# Designing an antibody Fv against a Paracoccaceae OmpA family protein

The target, an OmpA family protein from Paracoccaceae: MRRAIRENPGAVFLVEGHTDAVGSAAYNLLLSDRRAESVALALTEYFGVPPGNMIVQGYGESDLRVETQDPSQANRRAAVRNITPLLAGQR

The starting Fv, with heavy (HC) and light (LC) chains each numbered sequentially: VH: EVQLVQSGAEVKKPGASVKVSCEASGYTFTDYAMNWVRQATGQGPEWMGWMLPIIGLKGYAQKFQGRVTLTGDTSISTAYMELSSLRSEDTAVYYCARNSGPIISSFNQEFALWGRGTLVTVSS VL: DIVMTQSPSILSASVGDRVTITCRASQTVKGYLAWYQQKPAEAPKLLIYKASNLQSGVPSRFSGSGSGTEFTLTISSLQPDDFGIYYCQQQFLRRINFGQGTKVEIK

Backbone model:
Amino acid sequence: MRRAIRENPGAVFLVEGHTDAVGSAAYNLLLSDRRAESVALALTEYFGVPPGNMIVQGYGESDLRVETQDPSQANRRAAVRNITPLLAGQR
Amino acid sequence: EVQLVQSGAEVKKPGASVKVSCEASGYTFTDYAMNWVRQATGQGPEWMGWMLPIIGLKGYAQKFQGRVTLTGDTSISTAYMELSSLRSEDTAVYYCARNSGPIISSFNQEFALWGRGTLVTVSS
Amino acid sequence: DIVMTQSPSILSASVGDRVTITCRASQTVKGYLAWYQQKPAEAPKLLIYKASNLQSGVPSRFSGSGSGTEFTLTISSLQPDDFGIYYCQQQFLRRINFGQGTKVEIK
Repeated sequence: MRRAIRENPGAVFLVEGHTDAVGSAAYNLLLSDRRAESVALALTEYFGVPPGNMIVQGYGESDLRVETQDPSQANRRAAVRNITPLLAGQR
Repeated sequence: EVQLVQSGAEVKKPGASVKVSCEASGYTFTDYAMNWVRQATGQGPEWMGWMLPIIGLKGYAQKFQGRVTLTGDTSISTAYMELSSLRSEDTAVYYCARNSGPIISSFNQEFALWGRGTLVTVSS
Repeated sequence: DIVMTQSPSILSASVGDRVTITCRASQTVKGYLAWYQQKPAEAPKLLIYKASNLQSGVPSRFSGSGSGTEFTLTISSLQPDDFGIYYCQQQFLRRINFGQGTKVEIK
């Protein structure tokens, strides 16, 4: 992540939060936002990542890794994706 | 002559939906994020969400999640904001606002380019 | 969410005065703060970004300072064109919040 920003100071990372399907959709949106924000804050505070290089977004239960309505640790996740290639490749 | 041209004023009843358009000209539409900001009379601006036209990625302010849909049509360089289940509290001027810099340069959310605004009035 | 609180709410001043507007964030936004001017029936106009950078085309009598939770906008010599409402806006961690505004009016 820091190496990619050094090579391209405009690199864009999506910090996304996810939940499983347990709980209300509204609560899961809030929880996933908090999860994504916690990761983004850690990247800023401990790894020196500029906030301008991150997009922070919670998705609640709308993108399950494992298709189940039961509790699932695989679905309770945060992910950091370098989306710069997608933005450049779409031009 | 870089500009954002918004659709005209709308009057809606509670429970209806409104879709406001924002046509970009004078710059490459897909290079920048588009934002939507509303402002009720006598109040500060309220950010509603963002959309990246190039890949259709979007994010919403939590207050509007579930009621707002941001879309774009890259063939006509136009962004759209649709707000559903309208209430009288949704009466406001709705602005489109572009990030000052292109996405691949730096993704900082300061807005140097704004539309003139679209008044949406929600009344019984 | 980060609450942005401006002071004063209303500032009455004369042409030529030095005016200072304060913006306080409920949590640190580091240096990620912008200032806007809004005149009646117009969209906000960007004045300052990243706390202290003057936007192109904005007169040099405008300046910004601060970091963390406290920020100021200063107009060194108030001009007739400067009356209006001023807003701060944080941009830290992609959660965009505006202040409630400071109205600058003729004394």

None of these binders has been made or tested, so all structures and binding effects are predictions.

## Round 1: LC L93Y

LC Leu93, in CDR-L3, rests against Leu41 on a target helix. As a result of L93Y, predicted affinity is lost. The variant has no reliable pose, so its contacts are unknown, but an aromatic ring may be too bulky here.

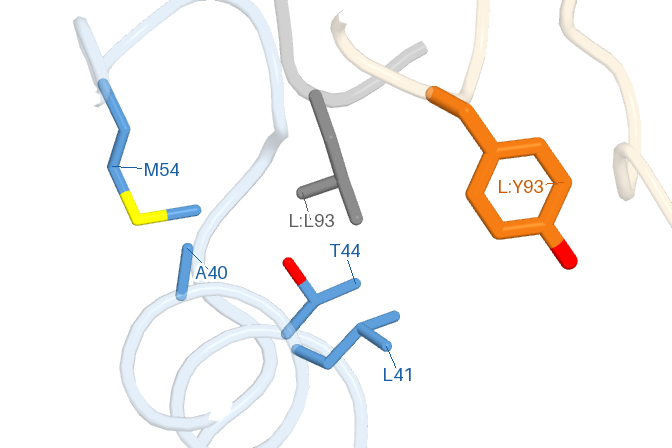
LC L93Y near target Ala40, Leu41, Thr44 and Met54, with the old side chain gray, the new one orange and the target blue. These views use one predicted model apiece and draw its polar contacts as dashes; the text follows the consensus of the predictions, so the two can differ.

## Round 2: LC L93S

The same leucine, in contact with target Leu41, becomes a small polar serine. Under L93S, predicted affinity goes down sharply, again without a dependable pose. Shrinking the residue is no remedy, which suggests that both leucine's size and its hydrophobicity matter.

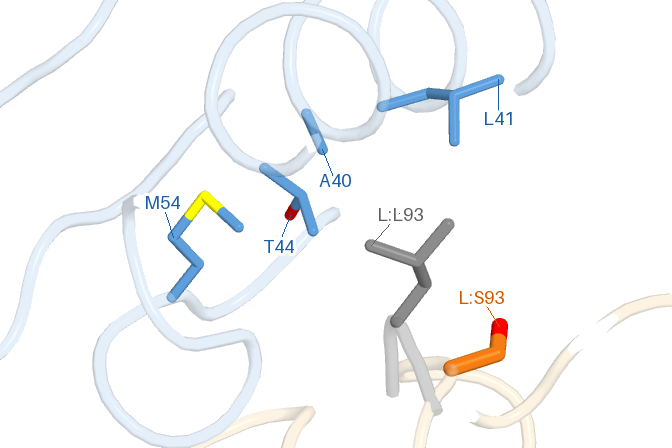
LC L93S laid onto the earlier pose, near target Ala40, Leu41, Thr44 and Met54.

## Round 3: HC K58T

HC Lys58, in CDR-H2, only grazes target Gln57. When K58T is introduced, modelled binding improves, and the replacement is carried forward.

Threonine makes equally little contact. The gains appear elsewhere: HC Ile104 meets target Leu87 and Ala88, and LC Arg94 lies against target Glu37. The benefit may be indirect, since the local contacts do not explain it.

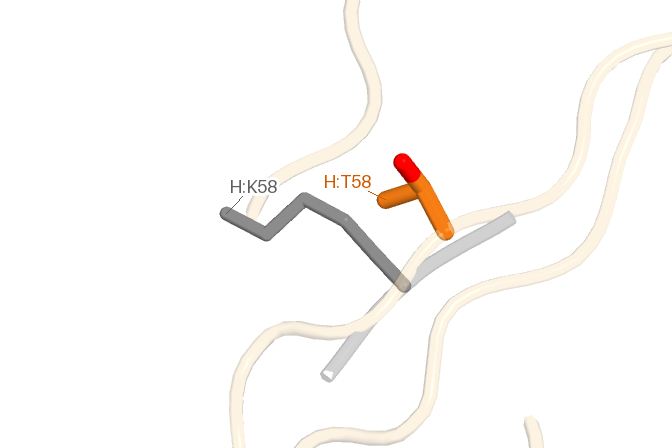
HC K58T, with no target residue close enough to draw.

## Round 4: HC F107Y

HC Phe107, in CDR-H3, leans on target Ile55 and forms a backbone-to-backbone hydrogen bond with Gly52. All told, the F107Y variant is predicted to bind about as well as the best design so far, so Phe107 stays.

Tyrosine preserves both interactions, and its hydroxyl apparently adds little. New contacts from HC Trp50 to target Gln57, and from HC Ile103 to Val12 and Leu87, bring no clear benefit.

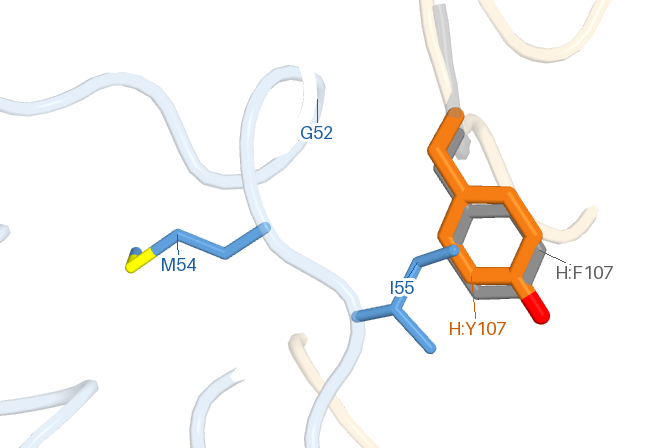
HC F107Y beside target Gly52, Met54 and Ile55.

## Round 5: LC L93Y

In the K58T background, LC Leu93 nestles among target Ala40, Leu41 and Pro51. Here L93Y is predicted to be strongly affinity-lowering. No trustworthy pose emerges, but a snug hydrophobic site would plausibly accept a branched leucine more readily than a long, rigid ring.

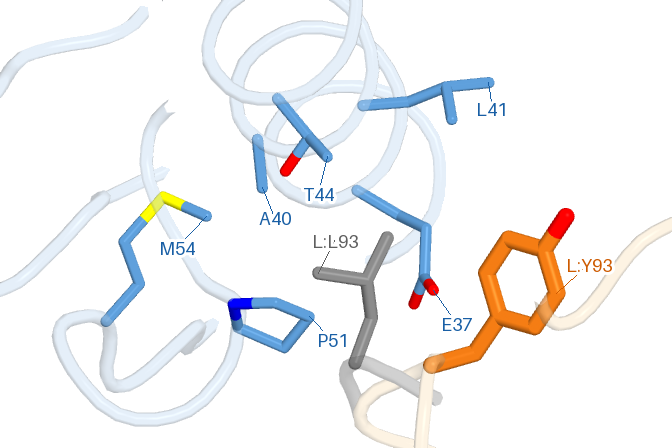
LC L93Y among target Glu37, Ala40, Leu41, Thr44, Pro51 and Met54.

## Round 6: HC N108L

HC Asn108, in CDR-H3, brushes target Gly52. Between the best design so far and the N108L variant, neither is clearly the better predicted binder, and Asn108 remains.

Leucine contacts target Pro51 and Gly52, while HC Ile103 reaches Val12 and LC Arg95 forms a salt bridge with Asp33. Extra contacts evidently need not improve the prediction.

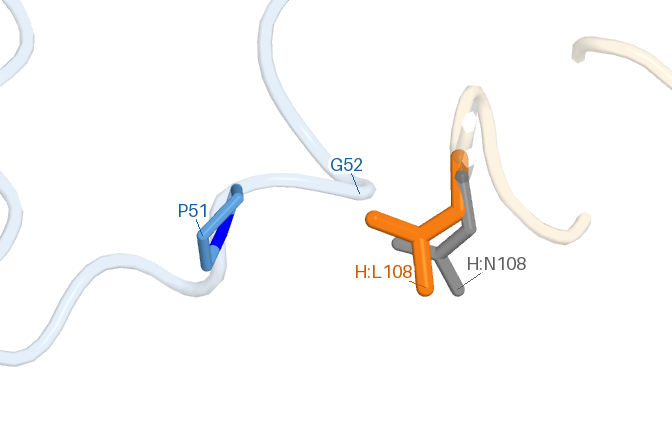
HC N108L next to target Pro51 and Gly52.

## Round 7: HC L57V and LC R94K

HC Leu57, in CDR-H2, touches Leu14 on a target strand. LC Arg94, in CDR-L3, lies along target Asp33, Glu37 and Val56, with a salt bridge to Asp33 and a hydrogen bond to the Val56 backbone. As a result of L57V and R94K together, predicted affinity is lost.

The shorter valine only skims target Tyr59. Lysine touches Asp33, Val56 and Gln57 but makes neither polar interaction, perhaps because it lacks arginine's broad guanidinium group. HC Ile104 also leaves target Ala88. Either replacement could be responsible.

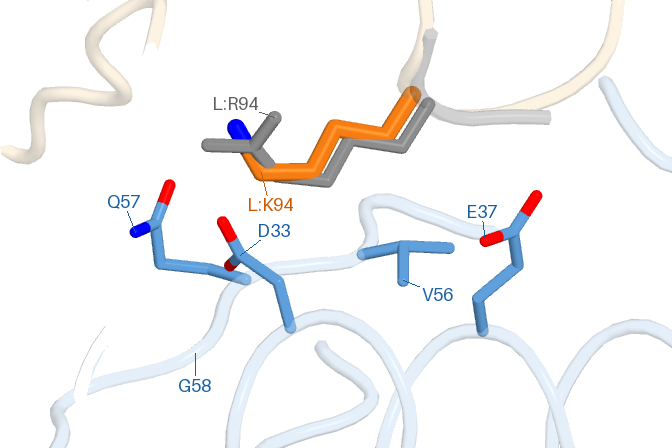
LC R94K near target Asp33, Glu37, Val56 and Gln57.

## Round 8: HC I104R

HC Ile104, in CDR-H3, sits against Leu87 and Ala88 on the target's C-terminal helix. Under I104R, predicted affinity holds roughly steady, and the replacement is not kept.

The pose shifts, placing arginine against target Val12. HC Gln62 gains a hydrogen bond to target Arg34 and HC Ser105 to the Pro51 backbone, but HC Phe107 loses Gly52 and Ile55. HC Leu57 trades Leu14 for Gln57. These gains and losses may cancel.

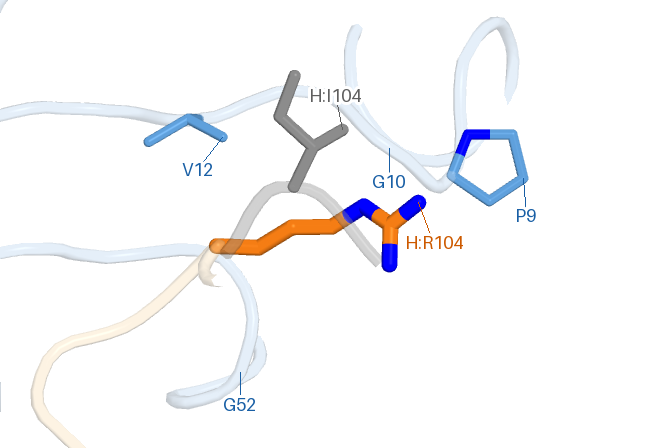
HC I104R near target Pro9, Gly10, Val12 and Gly52, with the old binder laid onto the new pose.

## Round 9: HC L52F and LC Y32R

HC Leu52, in CDR-H2, has marginal contact with target Ile55, while LC Tyr32, in CDR-L1, rests on Pro51. When L52F and Y32R enter the best design so far, modelled binding is greatly weakened.

There is no reliable pose to inspect. Phenylalanine might crowd the interface, and arginine removes an aromatic face well suited to proline, but their effects cannot be separated.

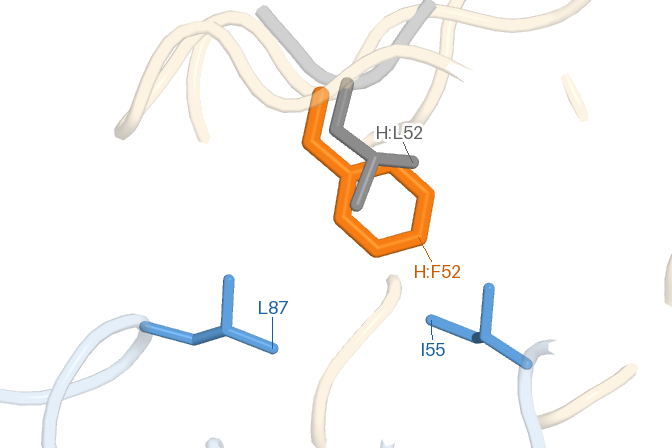
HC L52F near target Ile55 and Leu87.

## Round 10: LC R94Y

LC Arg94, which pairs with target Asp33, touches Glu37 and hydrogen-bonds to the Val56 backbone, now changes alone. All told, the R94Y variant is expected to bind more weakly.

Tyrosine retains only nonbonded contact with Val56. This acidic patch probably favors a positive charge, and lysine's missing salt bridge in round 7 hints that arginine's shape matters too.

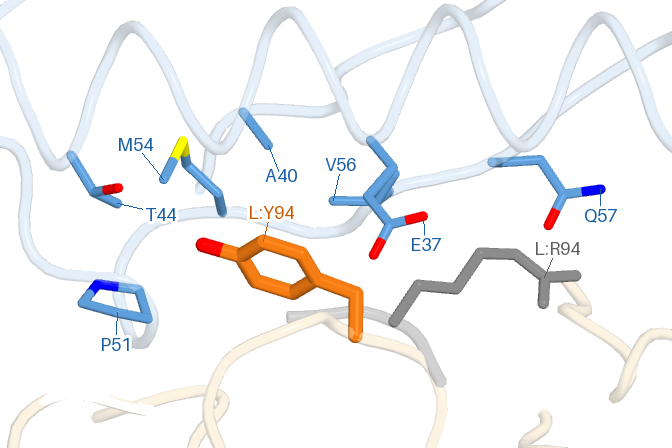
LC R94Y with nearby target residues including Glu37, Val56 and Gln57.

## Round 11: HC Q109R

HC Gln109, in CDR-H3, has no consistent contact with the target. Q109R is predicted to be affinity-enhancing, and it joins K58T in the best design so far.

Arginine forms hydrogen bonds to the backbone of target Pro51 and Met54, and HC Ile103 picks up Val12. The longer side chain likely reaches carbonyl oxygens that glutamine cannot, with a guanidinium group well suited to donating to them.

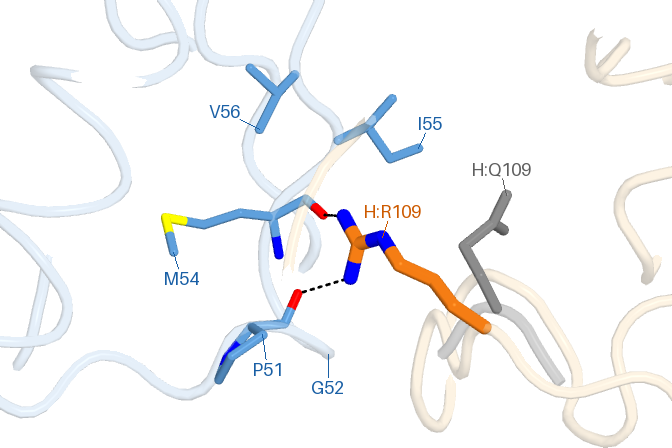
HC Q109R beside target Pro51, Gly52, Met54, Ile55 and Val56.

## Round 12: HC R109I

HC Arg109, with its bonds to the target's Pro51 and Met54 backbone, becomes isoleucine. Of the two designs, the best design so far is the better predicted binder by a wide margin.

Isoleucine finds no lasting contact, and HC Ile103 loses target Val12. Together with round 11, this suggests that the position needs both reach and hydrogen-bond donors.

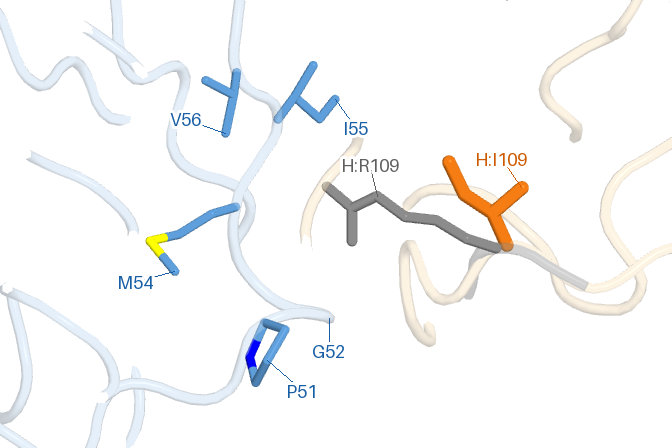
HC R109I beside target Pro51, Gly52, Met54, Ile55 and Val56.

## Round 13: HC I104Y and HC S105N

HC Ile104 contacts target Leu87 and Ala88, while its neighbor Ser105 skims Pro9 and Gly10. As a result of I104Y and S105N, predicted affinity is gained, and both are carried forward.

Tyrosine keeps Leu87 and Ala88 and extends to target Arg91, both lying against it and hydrogen-bonding to it. Asn105 remains peripheral, but HC Ser106 gains a backbone-to-backbone hydrogen bond with target Gly10. These changes seem to outweigh the lost contacts of HC Ile54 with Gln90 and HC Ile103 with Val12. Tyrosine is the more visible contributor, though this round cannot divide the credit.

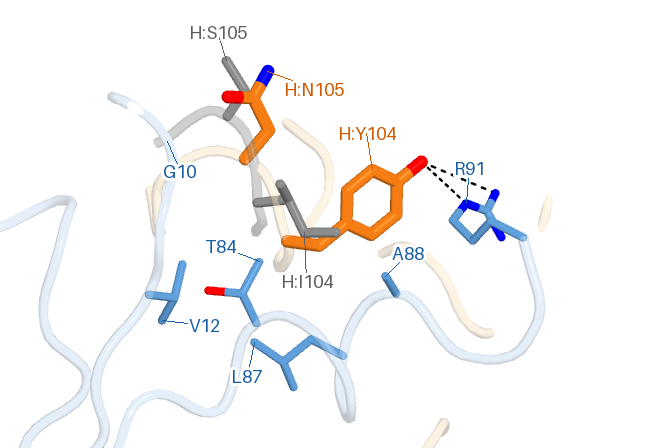
HC I104Y and S105N near target Gly10, Val12, Thr84, Leu87, Ala88 and Arg91.

## Round 14: HC L52R

HC Leu52 lightly touches target Ile55 and Leu87. Under L52R, predicted affinity goes down steeply, with no credible pose. A long, charged side chain probably fits poorly between these hydrophobic residues. Even a residue with little direct contact can be hard to replace.

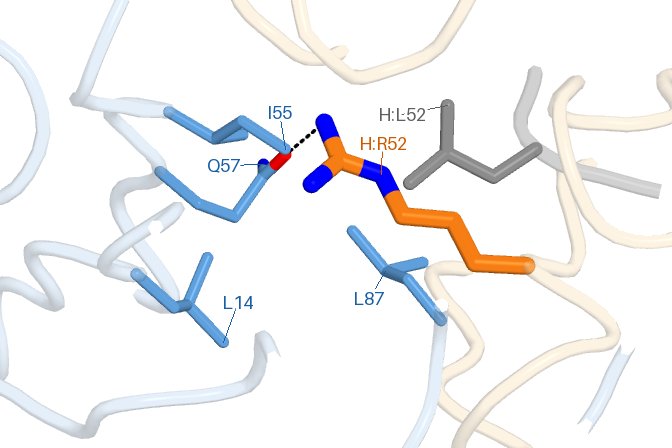
HC L52R among target Leu14, Ile55, Gln57 and Leu87.

## Round 15: HC Y104F and HC N105L

HC Tyr104 spans target Leu87, Ala88 and Arg91, hydrogen-bonding to the last, and HC Asn105 just reaches Gly10. When Y104F and N105L are introduced, modelled binding is much weakened.

Phenylalanine keeps Arg91 contact without the hydrogen bond, and leucine only brushes Pro9 and Gly10. HC Ser106 loses its Gly10 bond and HC Ile55 leaves target Leu86, although HC Ile54 regains Gln90. The missing hydroxyl may matter, but Leu105 could also disturb the loop.

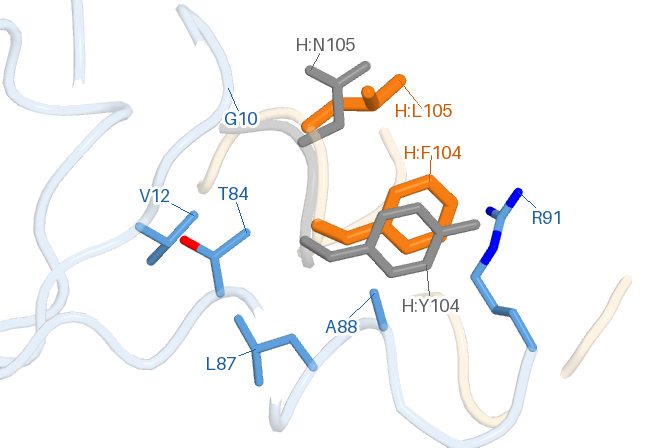
HC Y104F and N105L near target Gly10, Val12, Thr84, Leu87, Ala88 and Arg91.

## Round 16: HC S106M

HC Ser106, in CDR-H3, bonds through its backbone to that of target Gly10. All told, the S106M variant is predicted to bind far more weakly.

Methionine contacts target Val12, Gly52 and Ile55, and HC Ile54 regains Gln90, but the Gly10 bond disappears. So do the salt bridge from HC Asp31 to target Arg91 and the contacts of HC Ile55 with Leu86 and HC Tyr104 with Leu87. Accommodating the larger side chain likely disrupts the fit around the target's C-terminus.

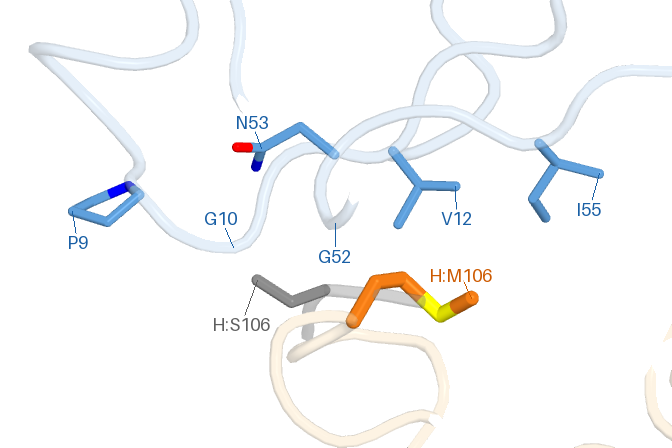
HC S106M near target Pro9, Gly10, Val12, Gly52, Asn53 and Ile55.

## Round 17: HC Y104S

HC Tyr104, which engages target Leu87, Ala88 and Arg91, becomes serine while Asn105 stays. Y104S is predicted to be affinity-lowering.

Serine only grazes target Gly10 and Arg91. HC Ile54 regains Gln90, but HC Ile55 loses Leu87 and HC Ser106 loses its Gly10 bond. This isolates a contribution from tyrosine, whose ring probably covers the helix, positions the hydroxyl and helps steady the loop.

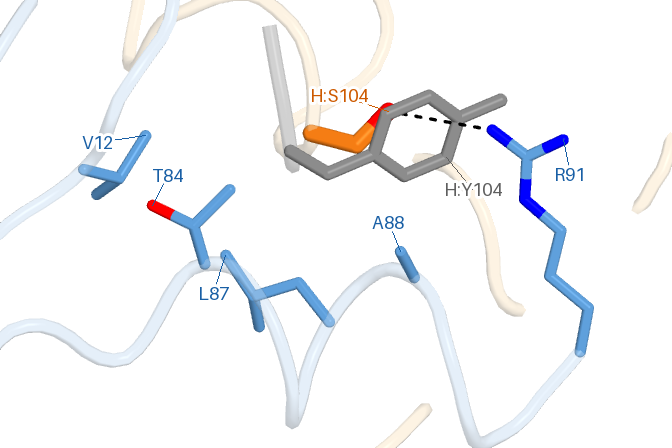
HC Y104S near target Val12, Thr84, Leu87, Ala88 and Arg91.

## Round 18: HC I54G and HC S106L

HC Ile54, in CDR-H2, rests on target Leu87, and HC Ser106 makes the backbone bond to Gly10. Of the best design so far and the variant with I54G and S106L, the former is by far the better predicted binder.

The pose shifts. Glycine merely skims target Gln90, while leucine contacts Gly52 and Ile55 and bonds to the Gly52 backbone instead. HC Tyr104 leaves Leu87 and Ala88 for Gly10, and HC Gln62 loses Leu30, with fresh contacts to Leu14 and Pro50 apparently failing to compensate. Bulk at HC 106 may again be the problem, but removing Ile54's side chain could contribute too.

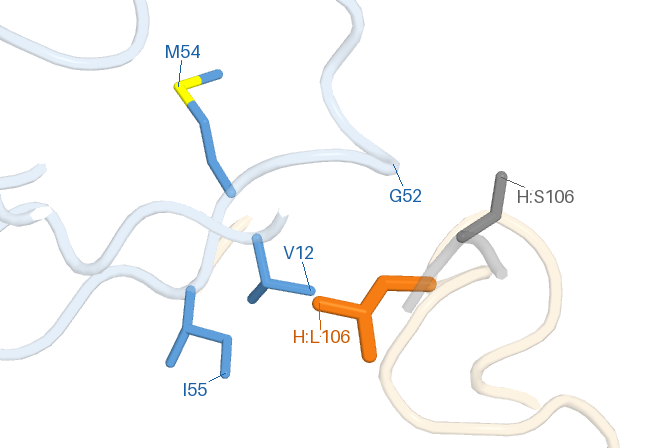
HC S106L near target Val12, Gly52, Met54 and Ile55, with the old binder laid onto the new pose.

## The overall best design

The best design comes from round 13 and carries HC K58T, I104Y, S105N and Q109R. It is predicted to bind far better than the starting Fv, with a confidently modelled interface.

Its sequence: VH: EVQLVQSGAEVKKPGASVKVSCEASGYTFTDYAMNWVRQATGQGPEWMGWMLPIIGLTGYAQKFQGRVTLTGDTSISTAYMELSSLRSEDTAVYYCARNSGPIYNSFNREFALWGRGTLVTVSS VL: DIVMTQSPSILSASVGDRVTITCRASQTVKGYLAWYQQKPAEAPKLLIYKASNLQSGVPSRFSGSGSGTEFTLTISSLQPDDFGIYYCQQQFLRRINFGQGTKVEIK

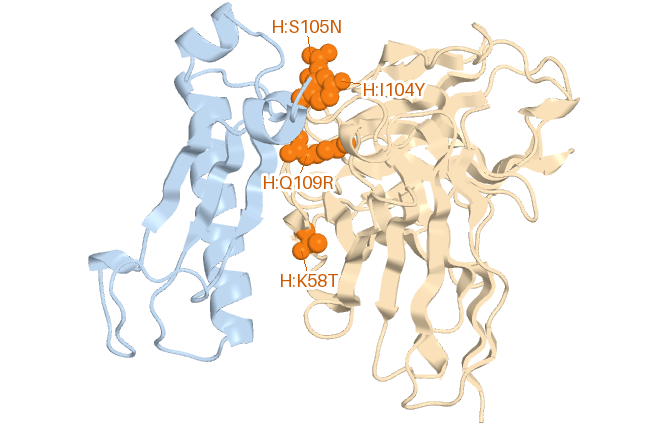
The final complex, with the target pale blue, the binder pale orange and side chains that differ from the start shown as orange spheres.

## What this target wants from a binder

The predictions favor a CDR-H3 that combines packing with hydrogen bonds to the target backbone. That means arginine at HC 109 for Pro51 and Met54, tyrosine at HC 104 for Leu87, Ala88 and Arg91, and a small serine at HC 106 beside Gly10. Either phenylalanine or tyrosine serves at HC 107 against target Ile55. Threonine is preferred over lysine at HC 58, for unclear reasons.

On the light chain, they favor leucine at LC 93 against target Ala40, Leu41 and Pro51, and arginine at LC 94 beside Asp33 and Glu37. The model also has salt bridges from LC Arg95 to target Glu37, LC Lys30 to Glu45 and HC Asp31 to Arg91, though these residues are never varied.

The predictions argue against tyrosine or serine at LC 93, losing the arginine at LC 94 or HC 109, arginine at HC 52, serine at HC 104 and bulky side chains at HC 106. Added hydrophobic contact is a poor trade when it displaces the interactions already holding the pose.